# Mutating a nanobody against a Rhodanobacter OmpR family regulator

The target was a DNA-binding response regulator of the OmpR family from an unclassified Rhodanobacter, possibly a single domain of it. The site was a largely helical surface of hydrophobic and acidic residues, bordered by loops. The binder was a 125-residue nanobody, numbered sequentially rather than by an antibody scheme.

Target sequence: MTYKPRVLMVEDEVFIAMVLDDLLSDAGYEVHGVTSLAEGLRVSKIDGFDAAILDVNLGRDLVFPLAEQLREQGVPFVFASGYGKEEIPQDFHNYETLLKPYDSKTMLKAVATLLCDREKV

Starting nanobody: QVQLVESGGGSVQAGGSLRLSCAASGYTDSIYATGWFRQAPGKEREGVAALKTGKSKTYYADSVKGRFTVSLDNAKNTVYLQMNSLKPEDTALYYCAAVVLDLASFNMEQIVIYWGQGTQVTVSA

All structures were modelled, and every binding outcome was a prediction drawn from those models rather than a measurement. Each candidate was made by mutating the baseline, the best nanobody up to that point, and was compared with it.

## 1. L101F and M108N

In CDR3, Leu101 lay against target Val19, while Met108 contacted target Ile16 and Lys100 to Tyr102. Judged against the baseline, the mutations conferred greatly diminished predicted binding. No reliable pose emerged, although shortening a hydrophobic contact residue to a polar one may have contributed.

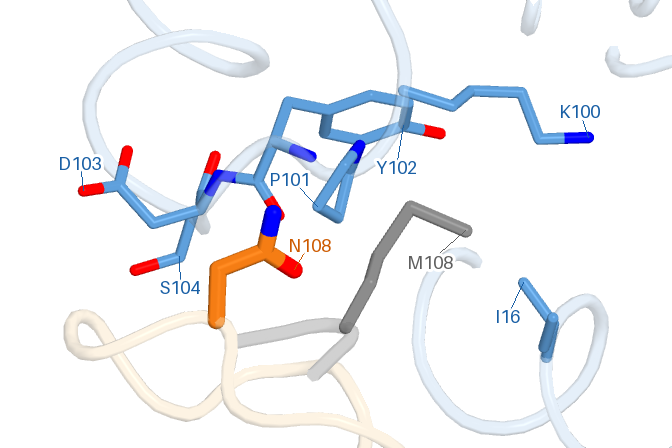
M108N, overlaid on the earlier pose, near target Ile16 and Lys100 to Ser104, with the old side chain gray, the new one orange and target residues blue. Throughout, dashed lines are the polar contacts of just the one model drawn; a bond that most other predictions lack is treated as absent in the text.

## 2. Y32E and L103R

Tyr32 in CDR1 touched target Val19 and hydrogen-bonded to target Asp22 and the Met18 backbone. Leu103 in CDR3 rested on target Asp22 and Leu23. With both replaced, the predicted grip loosened. The pose was uncertain, but a glutamate near target Asp22 could have been repelled.

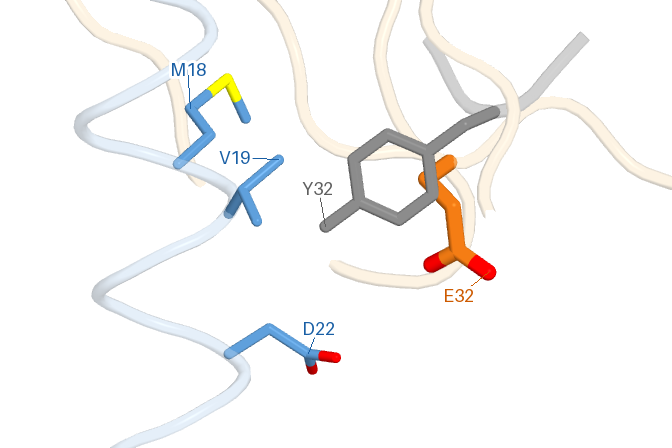
Y32E with target Met18, Val19 and Asp22.

## 3. Y32T, G35P and V99L

Tyr32 was replaced along with Gly35 (CDR1), which grazed target Phe15, and Val99 (CDR3), which packed against it. The predicted interaction lost strength, and the pose shifted. Leu99 still met target Phe15 and Pro35 remained marginal, but Thr32 made no lasting contact, probably being too short to reach the helix.

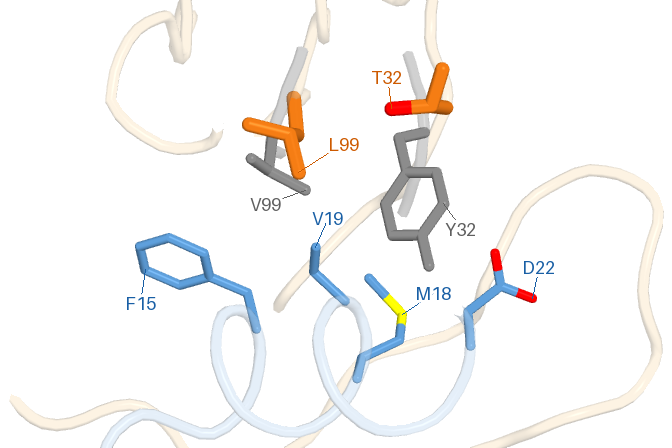
Y32T and V99L with target Phe15, Met18, Val19 and Asp22.

## 4. Y32V and L103Y

These mutations replaced the two binder residues flanking target Asp22. The predicted verdict was reduced binding. Valine could not supply tyrosine's side-chain hydrogen bonds, but without a dependable pose the cause remained unresolved.

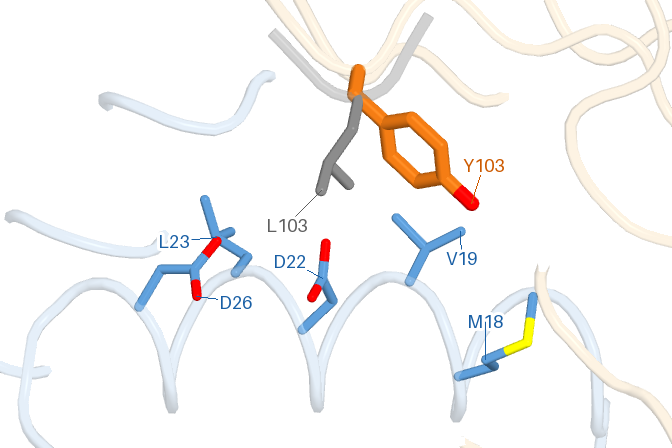
L103Y with target Met18, Val19, Asp22, Leu23 and Asp26.

## 5. Y32L, L103F and F106L

Besides the two positions flanking target Asp22, this candidate changed Phe106 in CDR3, which contacted target Val19, Leu23 and Ser104. It was predicted to bind far worse than the baseline. The model could not place it confidently, and keeping the side chains hydrophobic was apparently not enough.

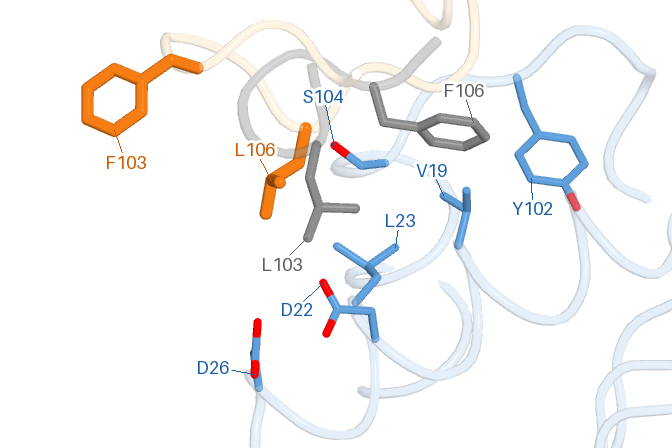
F106L and L103F with target Val19, Asp22, Leu23, Asp26, Tyr102 and Ser104.

## 6. T34I, L51F and K52N

Thr34 (CDR1) and Leu51 (CDR2) only brushed target Phe15 and Met18, respectively, while Lys52 (CDR2) formed a salt bridge with target Asp22. Together the mutations conferred improved predicted binding, and all were carried forward.

Ile34 and Phe51 stayed peripheral. Asn52 packed on target Met18 and hydrogen-bonded to Asp22, and binder Lys55 now lay against Asp22, forming salt bridges with it and target Asp26. The shorter asparagine may have made room for that lysine, though no mutation was tested alone.

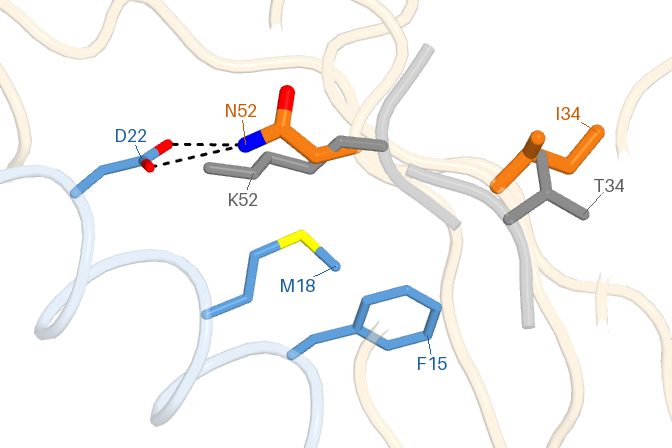
K52N and T34I with target Phe15, Met18 and Asp22.

## 7. K55I and N107E

Lys55 in CDR2 paired with target Asp22 and Asp26, and Asn107 in CDR3 touched target Asp103. Replacing them loosened the modelled grip. Ile55 lost the salt bridges, and Glu107 placed a negative charge beside target Asp103. Both changes plausibly suited this acidic surface poorly.

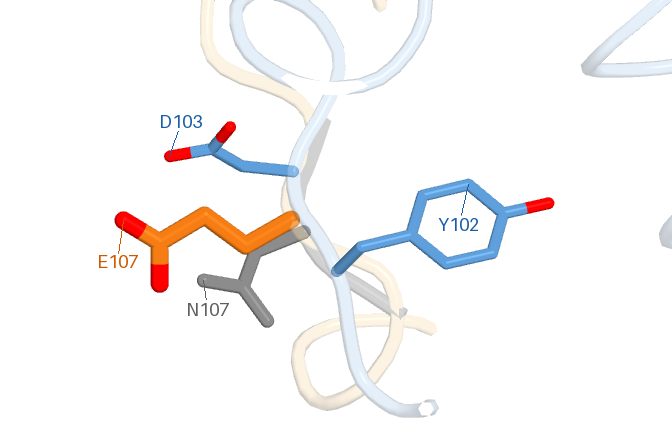
N107E with target Tyr102 and Asp103.

## 8. Y32Q and M108P

Tyr32 covered target Met18, Val19 and Asp22, while Met108 followed target Lys100 to Tyr102 and shared a backbone hydrogen bond with Tyr102. The predicted interaction lost much of its strength. Gln32 made no persistent contact, and Pro108, lacking an amide hydrogen, kept only packing on target Tyr102. Binder Leu103 also disengaged, so several losses could have contributed.

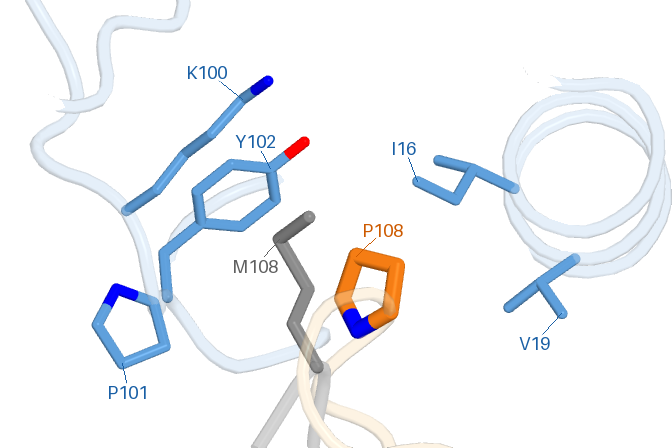
M108P with target Ile16, Val19, Lys100, Pro101 and Tyr102.

## 9. K55G and L103R

Lys55 bridged to target Asp22 and Asp26, and Leu103 lay on target Asp22 and Leu23. The computed verdict was sharply reduced binding. Gly55 had no stable contact, and Arg103 scarcely reached target Asp22. The new positive charge thus appeared not to replace the lost salt bridges.

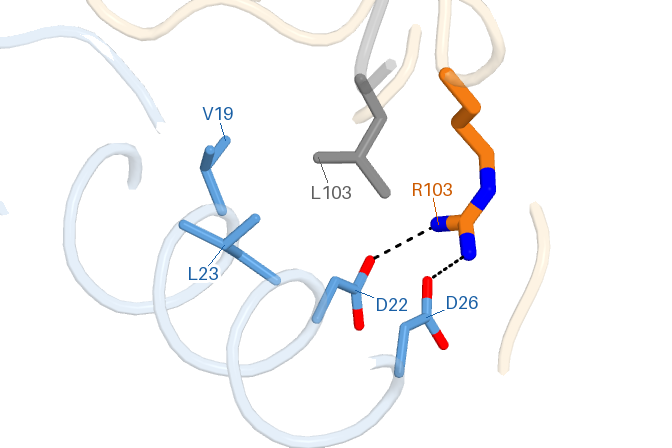
L103R with target Val19, Asp22, Leu23 and Asp26.

## 10. G35N and L103D

Gly35 sat at the edge of target Phe15, and Leu103 contacted target Asp22 and Leu23. This candidate was predicted to bind worse than the baseline. Asn35 packed on target Phe15, but Asp103 of the binder made no sustained contact, perhaps repelled by the acidic helix. Binder Phe106 also lost target Leu23.

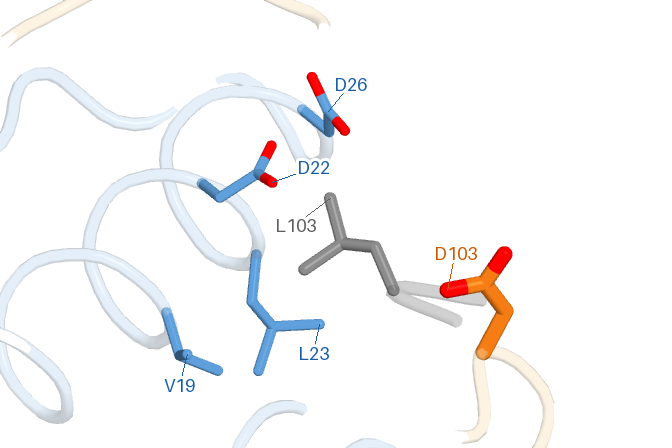
L103D with target Val19, Asp22, Leu23 and Asp26.

## 11. Y59W and A104N

Tyr59 in CDR2 packed on target Met18 and hydrogen-bonded to target Asp21, while Ala104 in CDR3 skimmed target Ser104. The mutations conferred diminished predicted binding. Trp59 met target Val14 instead, and Asn104 held no contact. Losing the tyrosine hydroxyl's bond to target Asp21 was a likely cost.

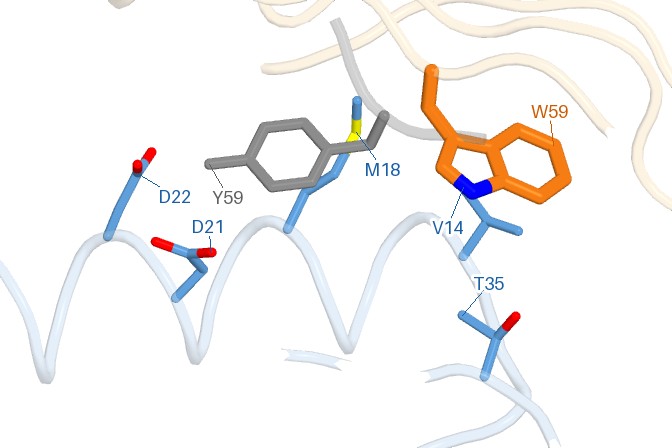
Y59W with target Val14, Met18, Asp21, Asp22 and Thr35.

## 12. N107Y and M108P

Asn107 touched target Asp103, and Met108 ran along target Lys100 to Tyr102. Altering both tightened the predicted grip, and the pair entered the baseline.

Tyr107 packed on target Tyr102 and Asp103, while Pro108 settled among target Leu20, Leu23 and Tyr102 to Ser104. Binder Leu103 left the helix, and binder Glu109 moved near target Ile16, Glu11 and Asp55. Broader packing probably outweighed the lost backbone hydrogen bond. M108P had also appeared in candidate 8, so its accompanying mutation evidently mattered.

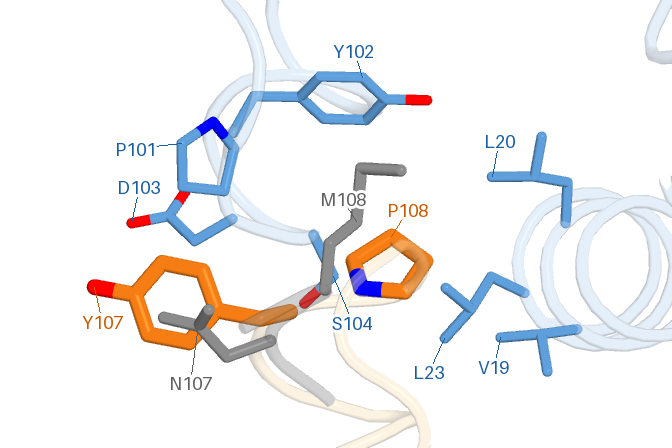
M108P and N107Y with target Val19, Leu20, Leu23 and Pro101 to Ser104.

## 13. T58A and E109H

Thr58 in CDR2 had no regular target contact. Glu109 in CDR3 touched target Ile16, formed a salt bridge with Lys100 and hydrogen-bonded to Tyr102, but lay near target Glu11 and Asp55. The predicted interaction gained strength, and both mutations were kept.

His109 retained the packing and the hydrogen bond, while Ala58 stayed clear of the target. Relief of charge repulsion probably outweighed the lost salt bridge, although an indirect effect of T58A could not be excluded.

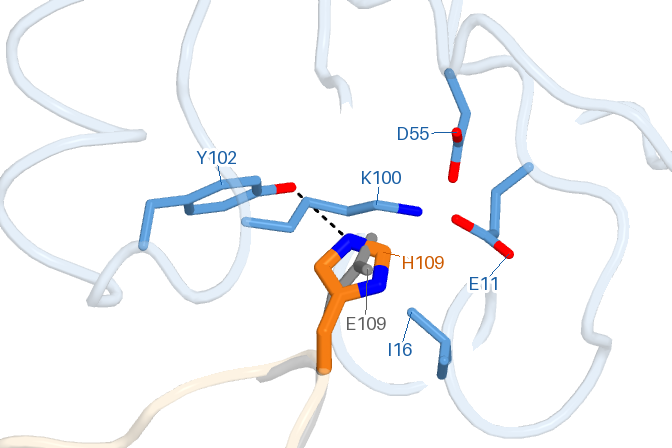
E109H with target Glu11, Ile16, Asp55, Lys100 and Tyr102.

## 14. F51Y and Y59I

Phe51 lightly touched target Met18, and Tyr59 engaged target Met18 and Asp21. The predicted verdict was reduced binding. Tyr51 remained marginal, while Ile59 packed on target Val14, Ala17 and Met18. As with tryptophan, new packing seemingly failed to repay the lost hydrogen bond to target Asp21.

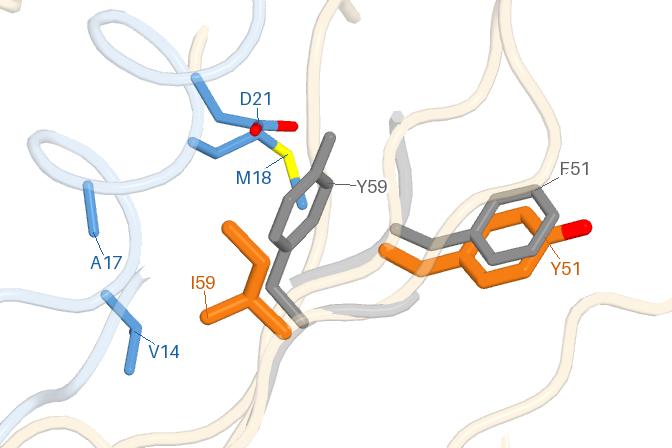
Y59I and F51Y with target Val14, Ala17, Met18 and Asp21.

## 15. Y32H and F106D

Tyr32 spanned target Met18, Val19 and Asp22, while Phe106 packed on target Val19 and bonded through its backbone to target Ser104. The candidate was expected to bind worse than the baseline. His32 only grazed the helix, and Asp106 kept the backbone bond but lost the packing. Uncovering target Val19 was a plausible cause.

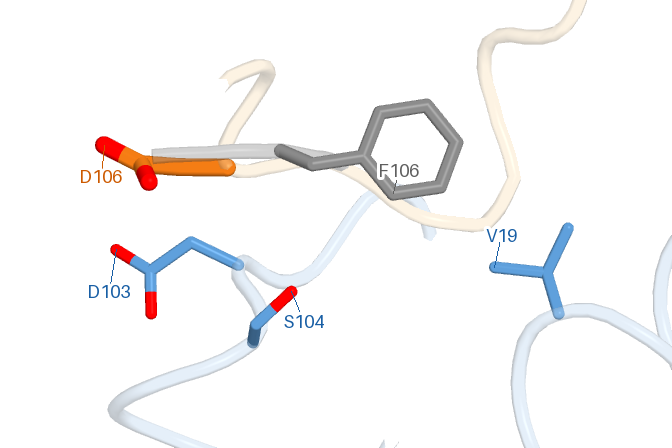
F106D with target Val19, Asp103 and Ser104.

## 16. G35R and F106L

Gly35 bordered target Phe15, and Phe106 engaged target Val19 and Ser104. These mutations conferred greatly diminished predicted binding, and the pose moved. Arg35 packed on target Phe15 and formed a salt bridge with Glu13, but binder Phe37 and Ala50 lost Phe15, suggesting crowding. Leu106 touched target Val19 and Tyr102 but lacked the backbone bond to Ser104.

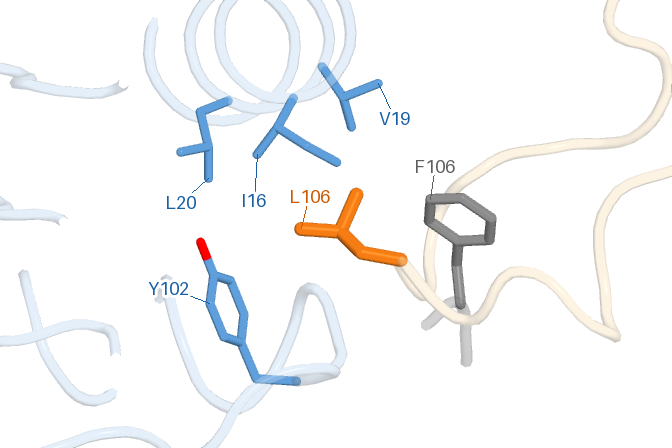
F106L, with the old binder overlaid on the new pose, near target Ile16, Val19, Leu20 and Tyr102.

## 17. A50D, Y59F and L103I

Ala50 in CDR2 packed on target Phe15, Tyr59 engaged target Met18 and Asp21, and Leu103 no longer held a contact. The modelled grip loosened greatly.

Asp50 hydrogen-bonded to the target Phe15 backbone but sat among hydrophobic Val14, Phe15 and Met18, where burying a charge was probably costly. Phe59 left target Asp21 for Val14, Ala17, Gly33 and Thr35, and Ile103 stayed disengaged.

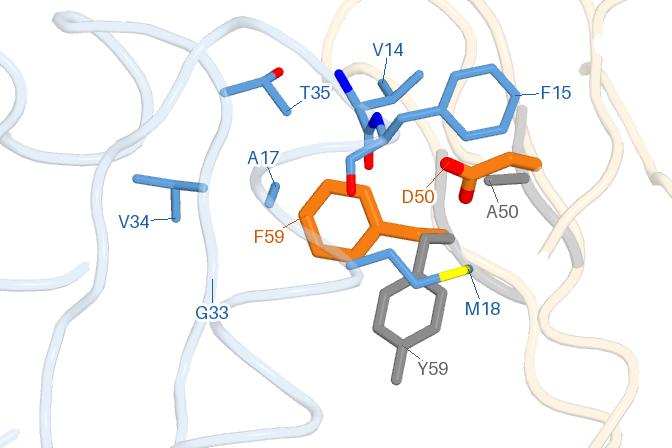
Y59F and A50D with target Val14, Phe15, Ala17, Met18 and Gly33 to Thr35.

## The best design

Candidate 13 was the best overall, carrying T34I, L51F, K52N, T58A, N107Y, M108P and E109H. It was predicted to bind far better than the starting nanobody, with a confidently modelled interface.

Final nanobody: QVQLVESGGGSVQAGGSLRLSCAASGYTDSIYAIGWFRQAPGKEREGVAAFNTGKSKAYYADSVKGRFTVSLDNAKNTVYLQMNSLKPEDTALYYCAAVVLDLASFYPHQIVIYWGQGTQVTVSA

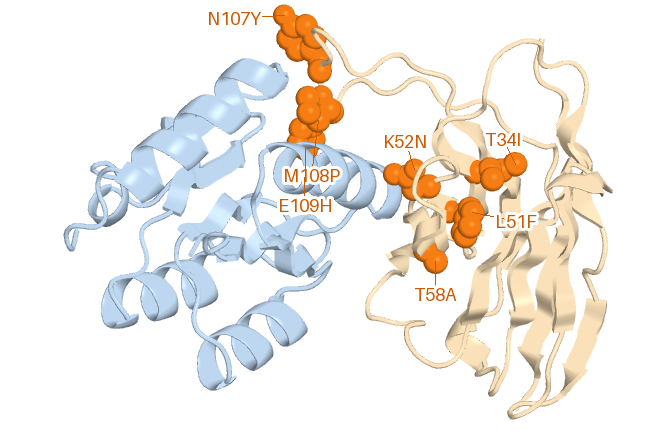
The final complex, with the target pale blue, the binder pale orange and side chains differing from the start as orange spheres.

## What the predictions favored

The models favored hydrophobic cover for target Phe15, supplied by binder Ala33, Phe37, Ala50, Ala97, Val99 and Ile111, and aromatic rings on target Val19 from binder Tyr32 and Phe106. Target Asp21, Asp22 and Asp26 were met by hydrogen-bond donors and positive charges: binder Tyr32, Asn52, Lys55, Lys57 and Tyr59. Along the target loop from Lys100 to Asp103, the preferred CDR3 combined an aromatic Tyr107, a compact Pro108 and a polar, non-acidic His109.

The predictions disfavored new acidic side chains near the target's carboxylates, charged or bulky residues at binder positions 35 and 50, and replacement of binder Tyr32, Lys55, Tyr59 or Phe106. Because mutations were always tested in combination, these single-position preferences remained inferences.